Biochemist: The target is a PepSY domain-containing protein from Kingella.

Target sequence: MKPQLKWLAAALLLTSSLAATAEPQRIATDDEQNAIRMAKRISHGGLLVSTDKDWFNWDVNILSGCTYYRIEVSHSTGQVSSVKKDKLCGNPEALRELRAQAAEFRRTTNY

Starting nanobody, numbered sequentially along the chain: QVQLQESGGGLVQAGGSLRLSCAASGNIFRTYAMGWYRQAPGKEREFVAAISTGGLTLYADSVKGRFTISRDNAKNTVYLQMNSLKPEDTAVYYCASGNGKYWGQGTQVTVSS

Folding the sequences together gives this model.
């Protein structure tokens, strides 16, 4: 095994990533990762727009195609407790805003 | 700038009761769960109680059965009814929004023995 090849590949990826991700990134906790996994199953993938936590739920907001999913995952059960959908296919301004928020979320988090 | 404002703190004898109020801006009140934390001198801030926008409640074990959180949607106000107070309940009580972004200035509760 040649560790130099692993380092060269990692170094190339790191230099690209460092140029794009100079700001600190937040690492998801285990229960946040579960909430995201549960939510993406409902939305059939898509772009994470935001995640938020309160005493009762993780709120996981996902843009999948032109449908904006707002999904709550209960802390107490670990299960989806609410699904709200907005179909935005006729609203290109809202879609542009949500895509911009998703891009910013990726820059400030490591998901 | 005044988005959450606590009131109702004071001095009370052990075994007594006190009701705290938290007046919130309508936008914050409608958007977020609301809750109470407390901090005693030399201790870390601890969770006391929370209420969701839909009225679900959650309590710290140390206050269950003695404290009741409620909300009045017409007044955009959350209440903490504190019964059977103990000296250990002495603290500054803070109202907070569920996203952790909005906090009141705190109200002192002192329980004398």
């Amino acid at each position: 095994m040649k560790p130099q090849l692993k380092w060269l590949a990692a170094a190339l990826l790191l230099t690209s990533s460092l140029a794009a991700t100079a700001e600190p990134q937040r690492i998801a906790t285990d229960d946040e990762q579960n909430a995201i996994r549960m939510a993406k199953r409902i939305s059939h993938g898509g772009l994470l727009v935001s995640t938020d936590k309160d005493w009762f739920n993780w709120d996981v907001n996902i843009l999948s195609g032109c449908t904006y999913y707002r999904i709550e995952v209960s802390h107490s059960t670990g299960q989806v407790s609410s699904v709200k959908k907005d179909k935005l296919c006729g609203n290109p301004e809202a879609l542009r805003e949500l895509r911009a928020q998703a891009a910013e979320f990726r820059r400030t988090t490591n998901y | 700038q005044v988005q959450l404002q606590e009131s109702g703190g004071g001095l009370v004898q052990a075994g007594g009761s006190l009701r705290l109020s938290c007046a919130a801006s309508g936008n914050i009140f409608r958007t977020y769960a609301m809750g109470w934390y407390r901090q005693a001198p030399g201790k870390e801030r601890e969770f006391v109680a929370a209420i969701s926008t839909g009225g679900l409640t959650l309590y710290a074990d140390s206050v269950k059965g003695r404290f009741t959180i409620s909300r009045d949607n017409a007044k955009n106000t959350v209440y903490l009814q504190m019964n059977s107070l103990k000296p250990e309940d002495t603290a500054v009580y803070y109202c907070a929004s569920g996203n952790g972004k909005y906090w009141g200035q705190g109200t002192q509760v002192t329980v004398s023995s």

Structural biologist: The structures and their effects on binding are all computed, and none has been tested experimentally.

Biochemist: What happens with A33→V/S52→F in the nanobody?

Structural biologist: It is a poorer predicted binder. In the parent, A33 in CDR1 lies against the target's W55 and F56, and S52 in CDR2 also meets F56. The mutant cannot be placed reliably, perhaps because larger side chains crowd this aromatic loop.

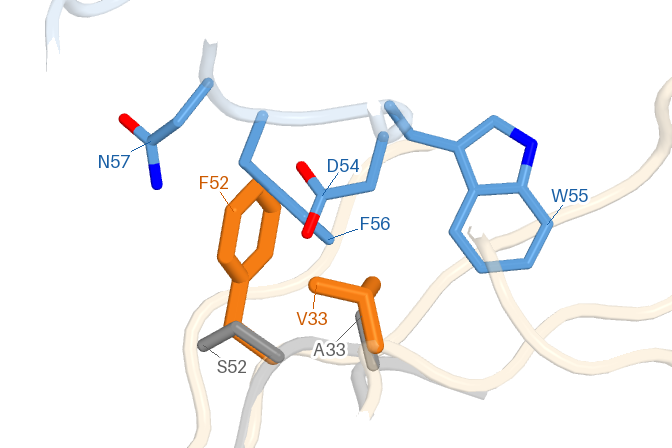
A33→V/S52→F overlaid on the parent's pose near target W55 and F56, with old side chains gray, new ones orange and target residues blue. Only one of the repeated predictions is pictured each time, with dashes for its possible hydrogen bonds; only those that persist from model to model count as bonds in the text.

Biochemist: And A33→V alone?

Structural biologist: That is also a predicted loss. Valine is enough to leave the pose uncertain, suggesting that its branched side chain fits poorly where alanine meets the two rings.

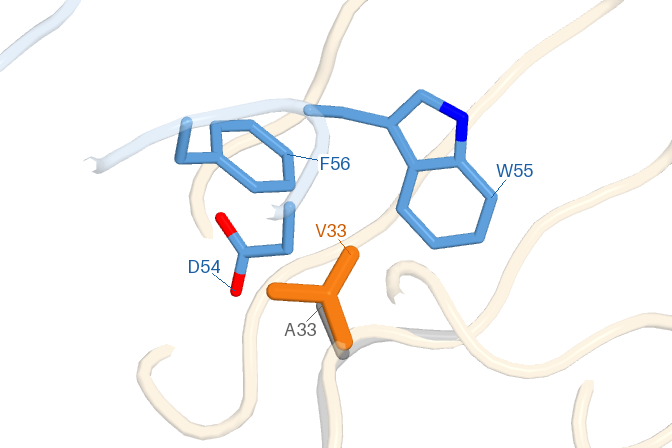
A33→V overlaid on the parent's pose beside target D54, W55 and F56.

Biochemist: What about A33→V/A96→W/S97→W?

Structural biologist: It is inferior by the score. A96 and S97 in CDR3 only graze the target's W55, and with tryptophans there no dependable pose emerges. Since A33→V does that alone, their own effect is unclear.

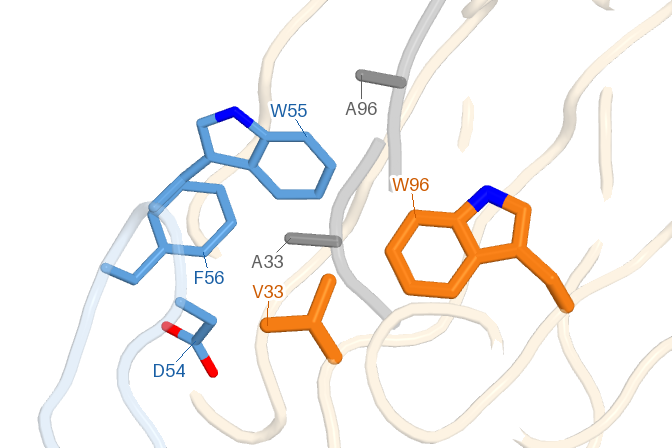
A33→V/A96→W near target D54, W55 and F56.

Biochemist: How does G98→Y fare?

Structural biologist: It is expected to reduce affinity. G98 in CDR3 brushes the target's K53, D54 and W55, whereas the tyrosine mutant has no trustworthy placement. The ring may lack room, or CDR3 may need glycine's flexibility.

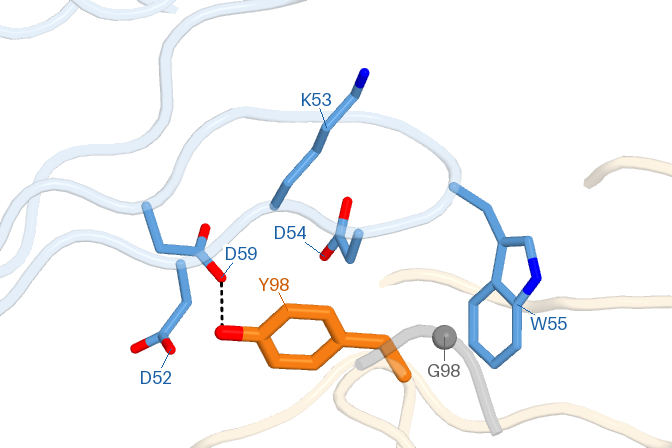
G98→Y near target D52, K53, D54 and W55.

Biochemist: What does L58→D do?

Structural biologist: Predicted binding is about unchanged. Aspartate at this CDR2 position rests against the target's F56 as leucine does, so that contact apparently does not require a hydrophobic side chain.

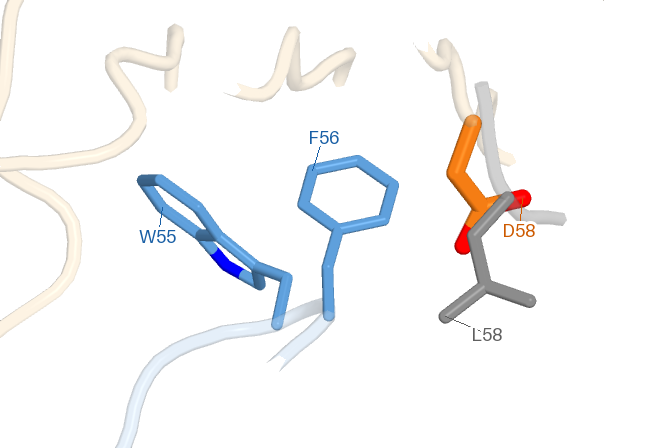
L58→D beside target W55 and F56.

Biochemist: And T57→S/L58→H?

Structural biologist: This pair makes a poorer predicted binder. In the parent's CDR2, T57 skims the target's F56 and L58 leans on it. The mutant's pose is uncertain, and I cannot separate losing threonine's methyl from adding histidine's ring.

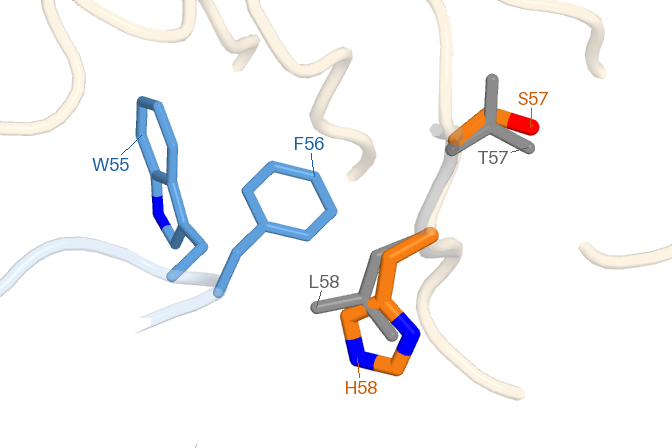
T57→S/L58→H overlaid on the parent's pose near target W55 and F56.

Biochemist: What comes of A50→G?

Structural biologist: A predicted gain, making it the new parent. A50 in CDR2 sits against the target's W55 and F56, while glycine hardly reaches them. Reduced contact does not explain the gain, though extra room might let the rings settle differently.

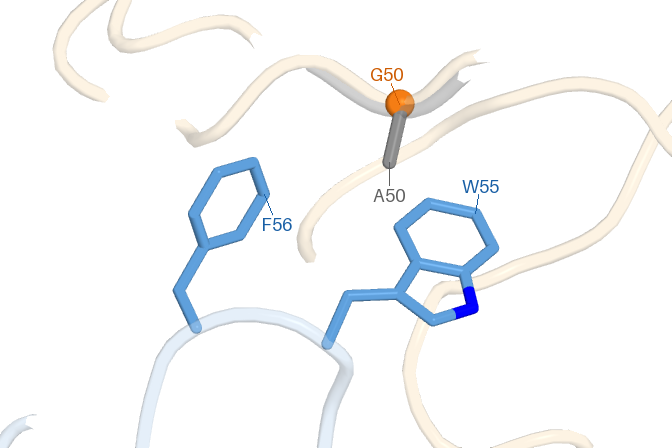
A50→G beside target W55 and F56.

Biochemist: How about A33→K/G35→Y/L56→F?

Structural biologist: It is far inferior by the score. The parent's A33 meets target W55 and F56, G35 in CDR1 grazes W55, and L56 in CDR2 contacts F56. All three grow, and no reliable pose remains. Crowding is plausible, but I cannot single out a swap.

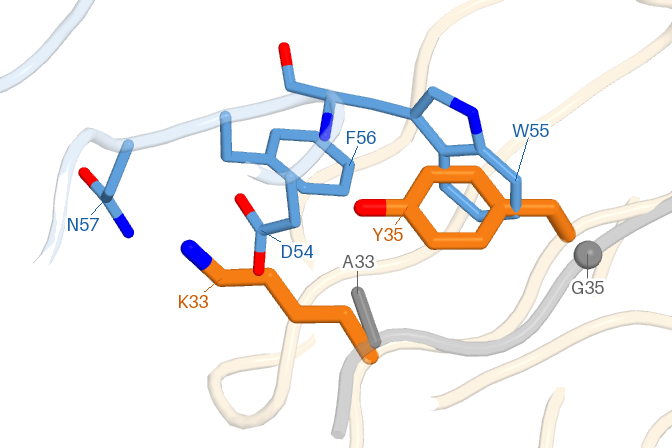
A33→K/G35→Y overlaid on the parent's pose near target D54, W55 and F56.

Biochemist: What is the result of R30→M/T31→W/L56→M?

Structural biologist: It is expected to enhance affinity and becomes the parent. Neither R30 nor T31 in CDR1 holds a steady contact. Now W31 lies across the target's strand residues Y68, R70, K84 and D86, with a backbone hydrogen bond to R70, and M30 grazes K84. M56 keeps the contact with target F56, and A33 gains one with D54.

Biochemist: Why might tryptophan suit that surface?

Structural biologist: Its broad ring can cover a tyrosine and the long stems of arginine and lysine. That makes W31 the likeliest contributor, although the three swaps arrive together.

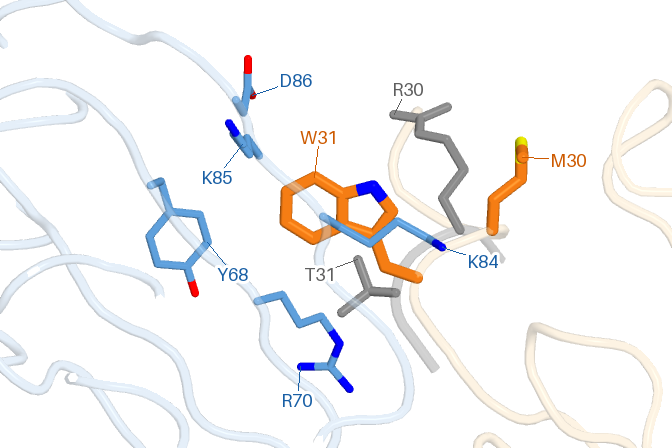
R30→M/T31→W near target Y68, R70, K84 and D86, with the old binder overlaid on the new pose.

Biochemist: What about G35→D/G50→A?

Structural biologist: The mutant is superior by the score, and both swaps carry forward. Where G35 only brushes the target's W55, D35 hydrogen-bonds to it, presumably through the indole NH. A50 regains close contact with W55 and F56. L58 now reaches W55 too, while A33 and framework Y37 stop packing against it. Since glycine is preferred at 50 earlier, aspartate may drive the gain or change what fits there.

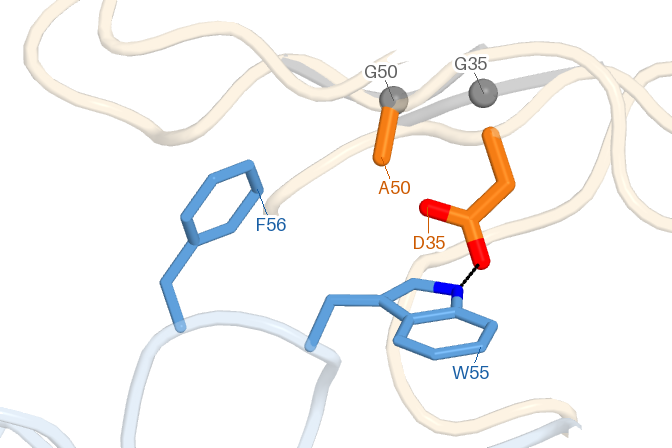
G35→D/G50→A near target W55 and F56, with the old binder overlaid on the new pose.

Biochemist: How does M30→Y do?

Structural biologist: It gives a predicted loss. Tyrosine settles against the target's K84, which methionine only skims, so the contacts do not account for the result.

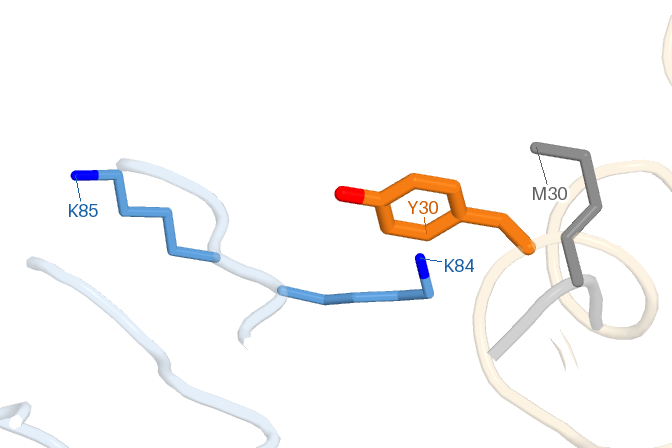
M30→Y beside target K84 and K85.

Biochemist: And M30→Y/M56→L?

Structural biologist: That is a far poorer predicted binder. Y30 meets the target's K84 and L56 keeps the F56 contact, but D35 and Y37 both lose their hydrogen bonds to W55, and A33 leaves D54. Those losses, away from the swaps, suggest a shifted hold on the loop.

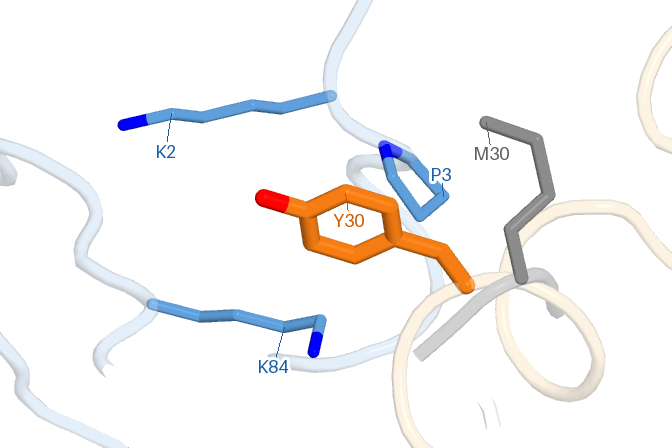
M30→Y near target K84, with the old binder overlaid on the new pose.

Biochemist: What does S52→M/G98→S/K101→R give?

Structural biologist: A large predicted loss. In the parent, S52 contacts the target's F56, G98 grazes K53 and D54, and K101 in CDR3 has no stable partner. The mutant's placement is unreliable. Enlarging 52 or 98 may be responsible, in line with earlier mutants, but neither is isolated here.

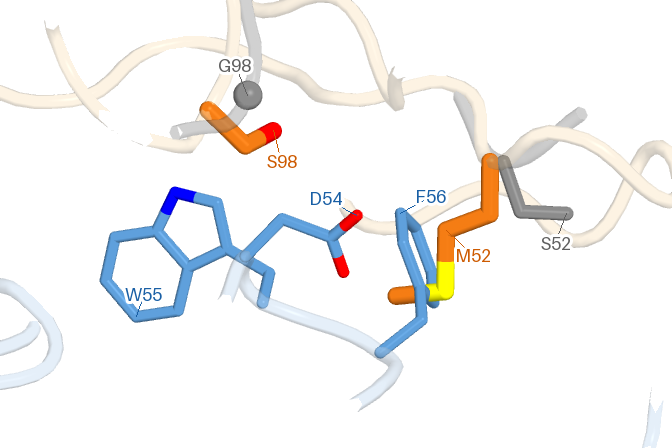
S52→M/G98→S overlaid on the parent's pose near target D54, W55 and F56.

Biochemist: How about Y32→F/T53→H/Y59→R?

Structural biologist: Affinity is expected to fall sharply. Y32 in CDR1 rests on the target's R70, but phenylalanine, lacking the hydroxyl, does not. H53 in CDR2 keeps threonine's hydrogen bond to target E72 and adds packing there, while 59 stays out of contact. W31 loses target Y68 and K85 and its backbone bond to R70, so the swaps seem to unseat it indirectly.

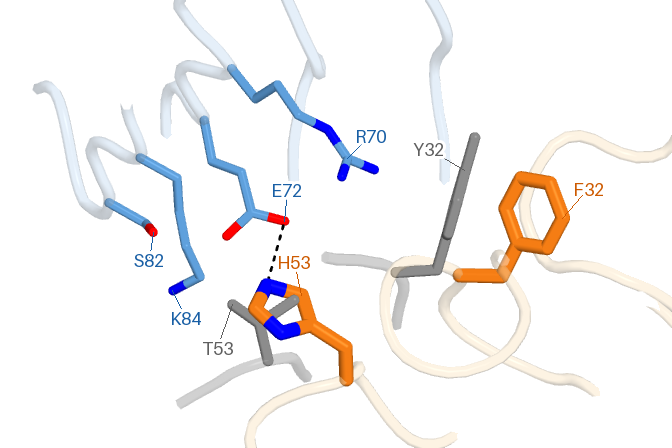
Y32→F/T53→H near target R70, E72, S82 and K84.

Biochemist: What about M56→L alone?

Structural biologist: It is about level with the parent by the score. Both hydrophobic side chains lie against the target's F56, and they seem interchangeable while 30 is methionine.

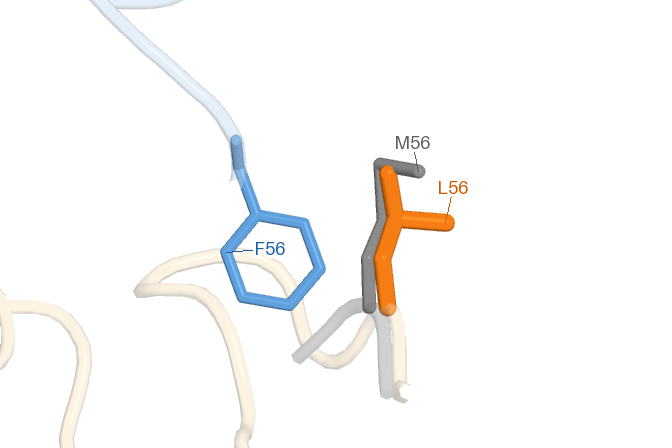
M56→L beside target F56.

Biochemist: And W31→L/S52→D?

Structural biologist: Predicted binding suffers a large loss. The parent's W31 spans target Y68, R70, K84, K85 and D86, and S52 adjoins F56. The mutant has no credible pose. Leucine probably covers too little of the strands, and a charge beside F56 may add to the cost.

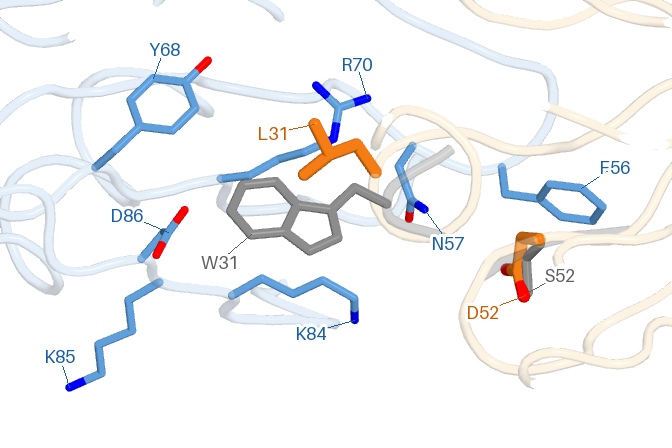
W31→L/S52→D overlaid on the parent's pose near target F56, Y68, R70, K84 and D86.

Biochemist: What happens with M30→Y/M56→L/S97→T?

Structural biologist: It is a better predicted binder, and all three swaps are kept. Y30 makes fuller contact with the target's K84 than methionine, L56 stays on F56, and A33 loses F56. The hydrogen bonds to W55 survive. The same mutant without S97→T is far poorer, so threonine makes the difference in this combination. Neither residue at 97 holds a target contact, so I can only guess that its branching steadies CDR3.

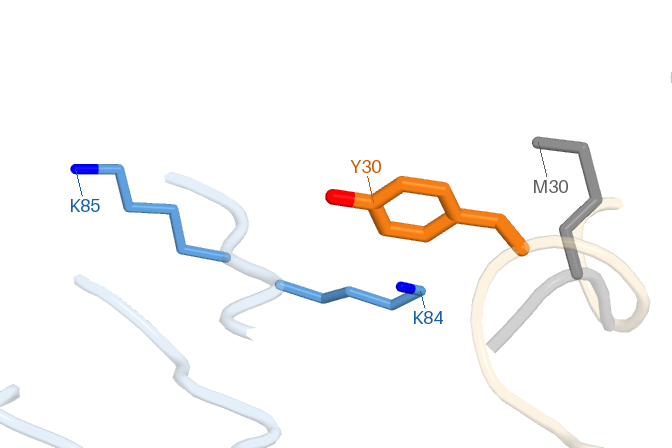
M30→Y beside target K84 and K85.

Biochemist: Which design is best overall?

Structural biologist: That one. It differs from the start by R30→Y/T31→W/G35→D/S97→T and is a far better predicted binder, with a confidently modeled interface.

Its sequence: QVQLQESGGGLVQAGGSLRLSCAASGNIFYWYAMDWYRQAPGKEREFVAAISTGGLTLYADSVKGRFTISRDNAKNTVYLQMNSLKPEDTAVYYCATGNGKYWGQGTQVTVSS

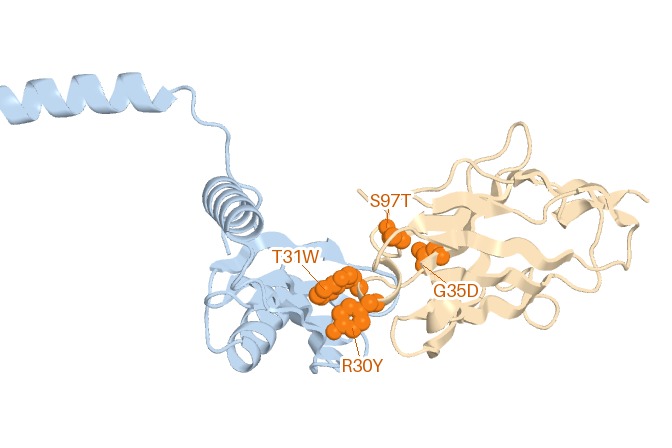
The final complex, with the target pale blue, the binder pale orange and side chains that differ from the start as orange spheres.

Biochemist: So what does this target want from a binder?

Structural biologist: The predictions favor holding two patches. At the target's W55 and F56 loop, they favor hydrogen-bond partners for W55, the nanobody's D35 and Y37, alongside contact from F47, L56 and L58 and small side chains at 33, 50 and 52. On the target's strands, they favor a broad aromatic at binder position 31 across Y68, R70 and K84 to D86, with Y32 against R70 and polar T53 bonding to E72. The nanobody's N99 adds a hydrogen bond to target D52.

Position 56 accepts leucine or methionine, and 58 tolerates aspartate in the starting design, while Y30 is favored only in the mutant carrying T97. The predictions argue against enlarging 33 or 98 and, less certainly because those swaps come in combinations, against enlarging 52, shrinking W31 or removing Y32's hydroxyl.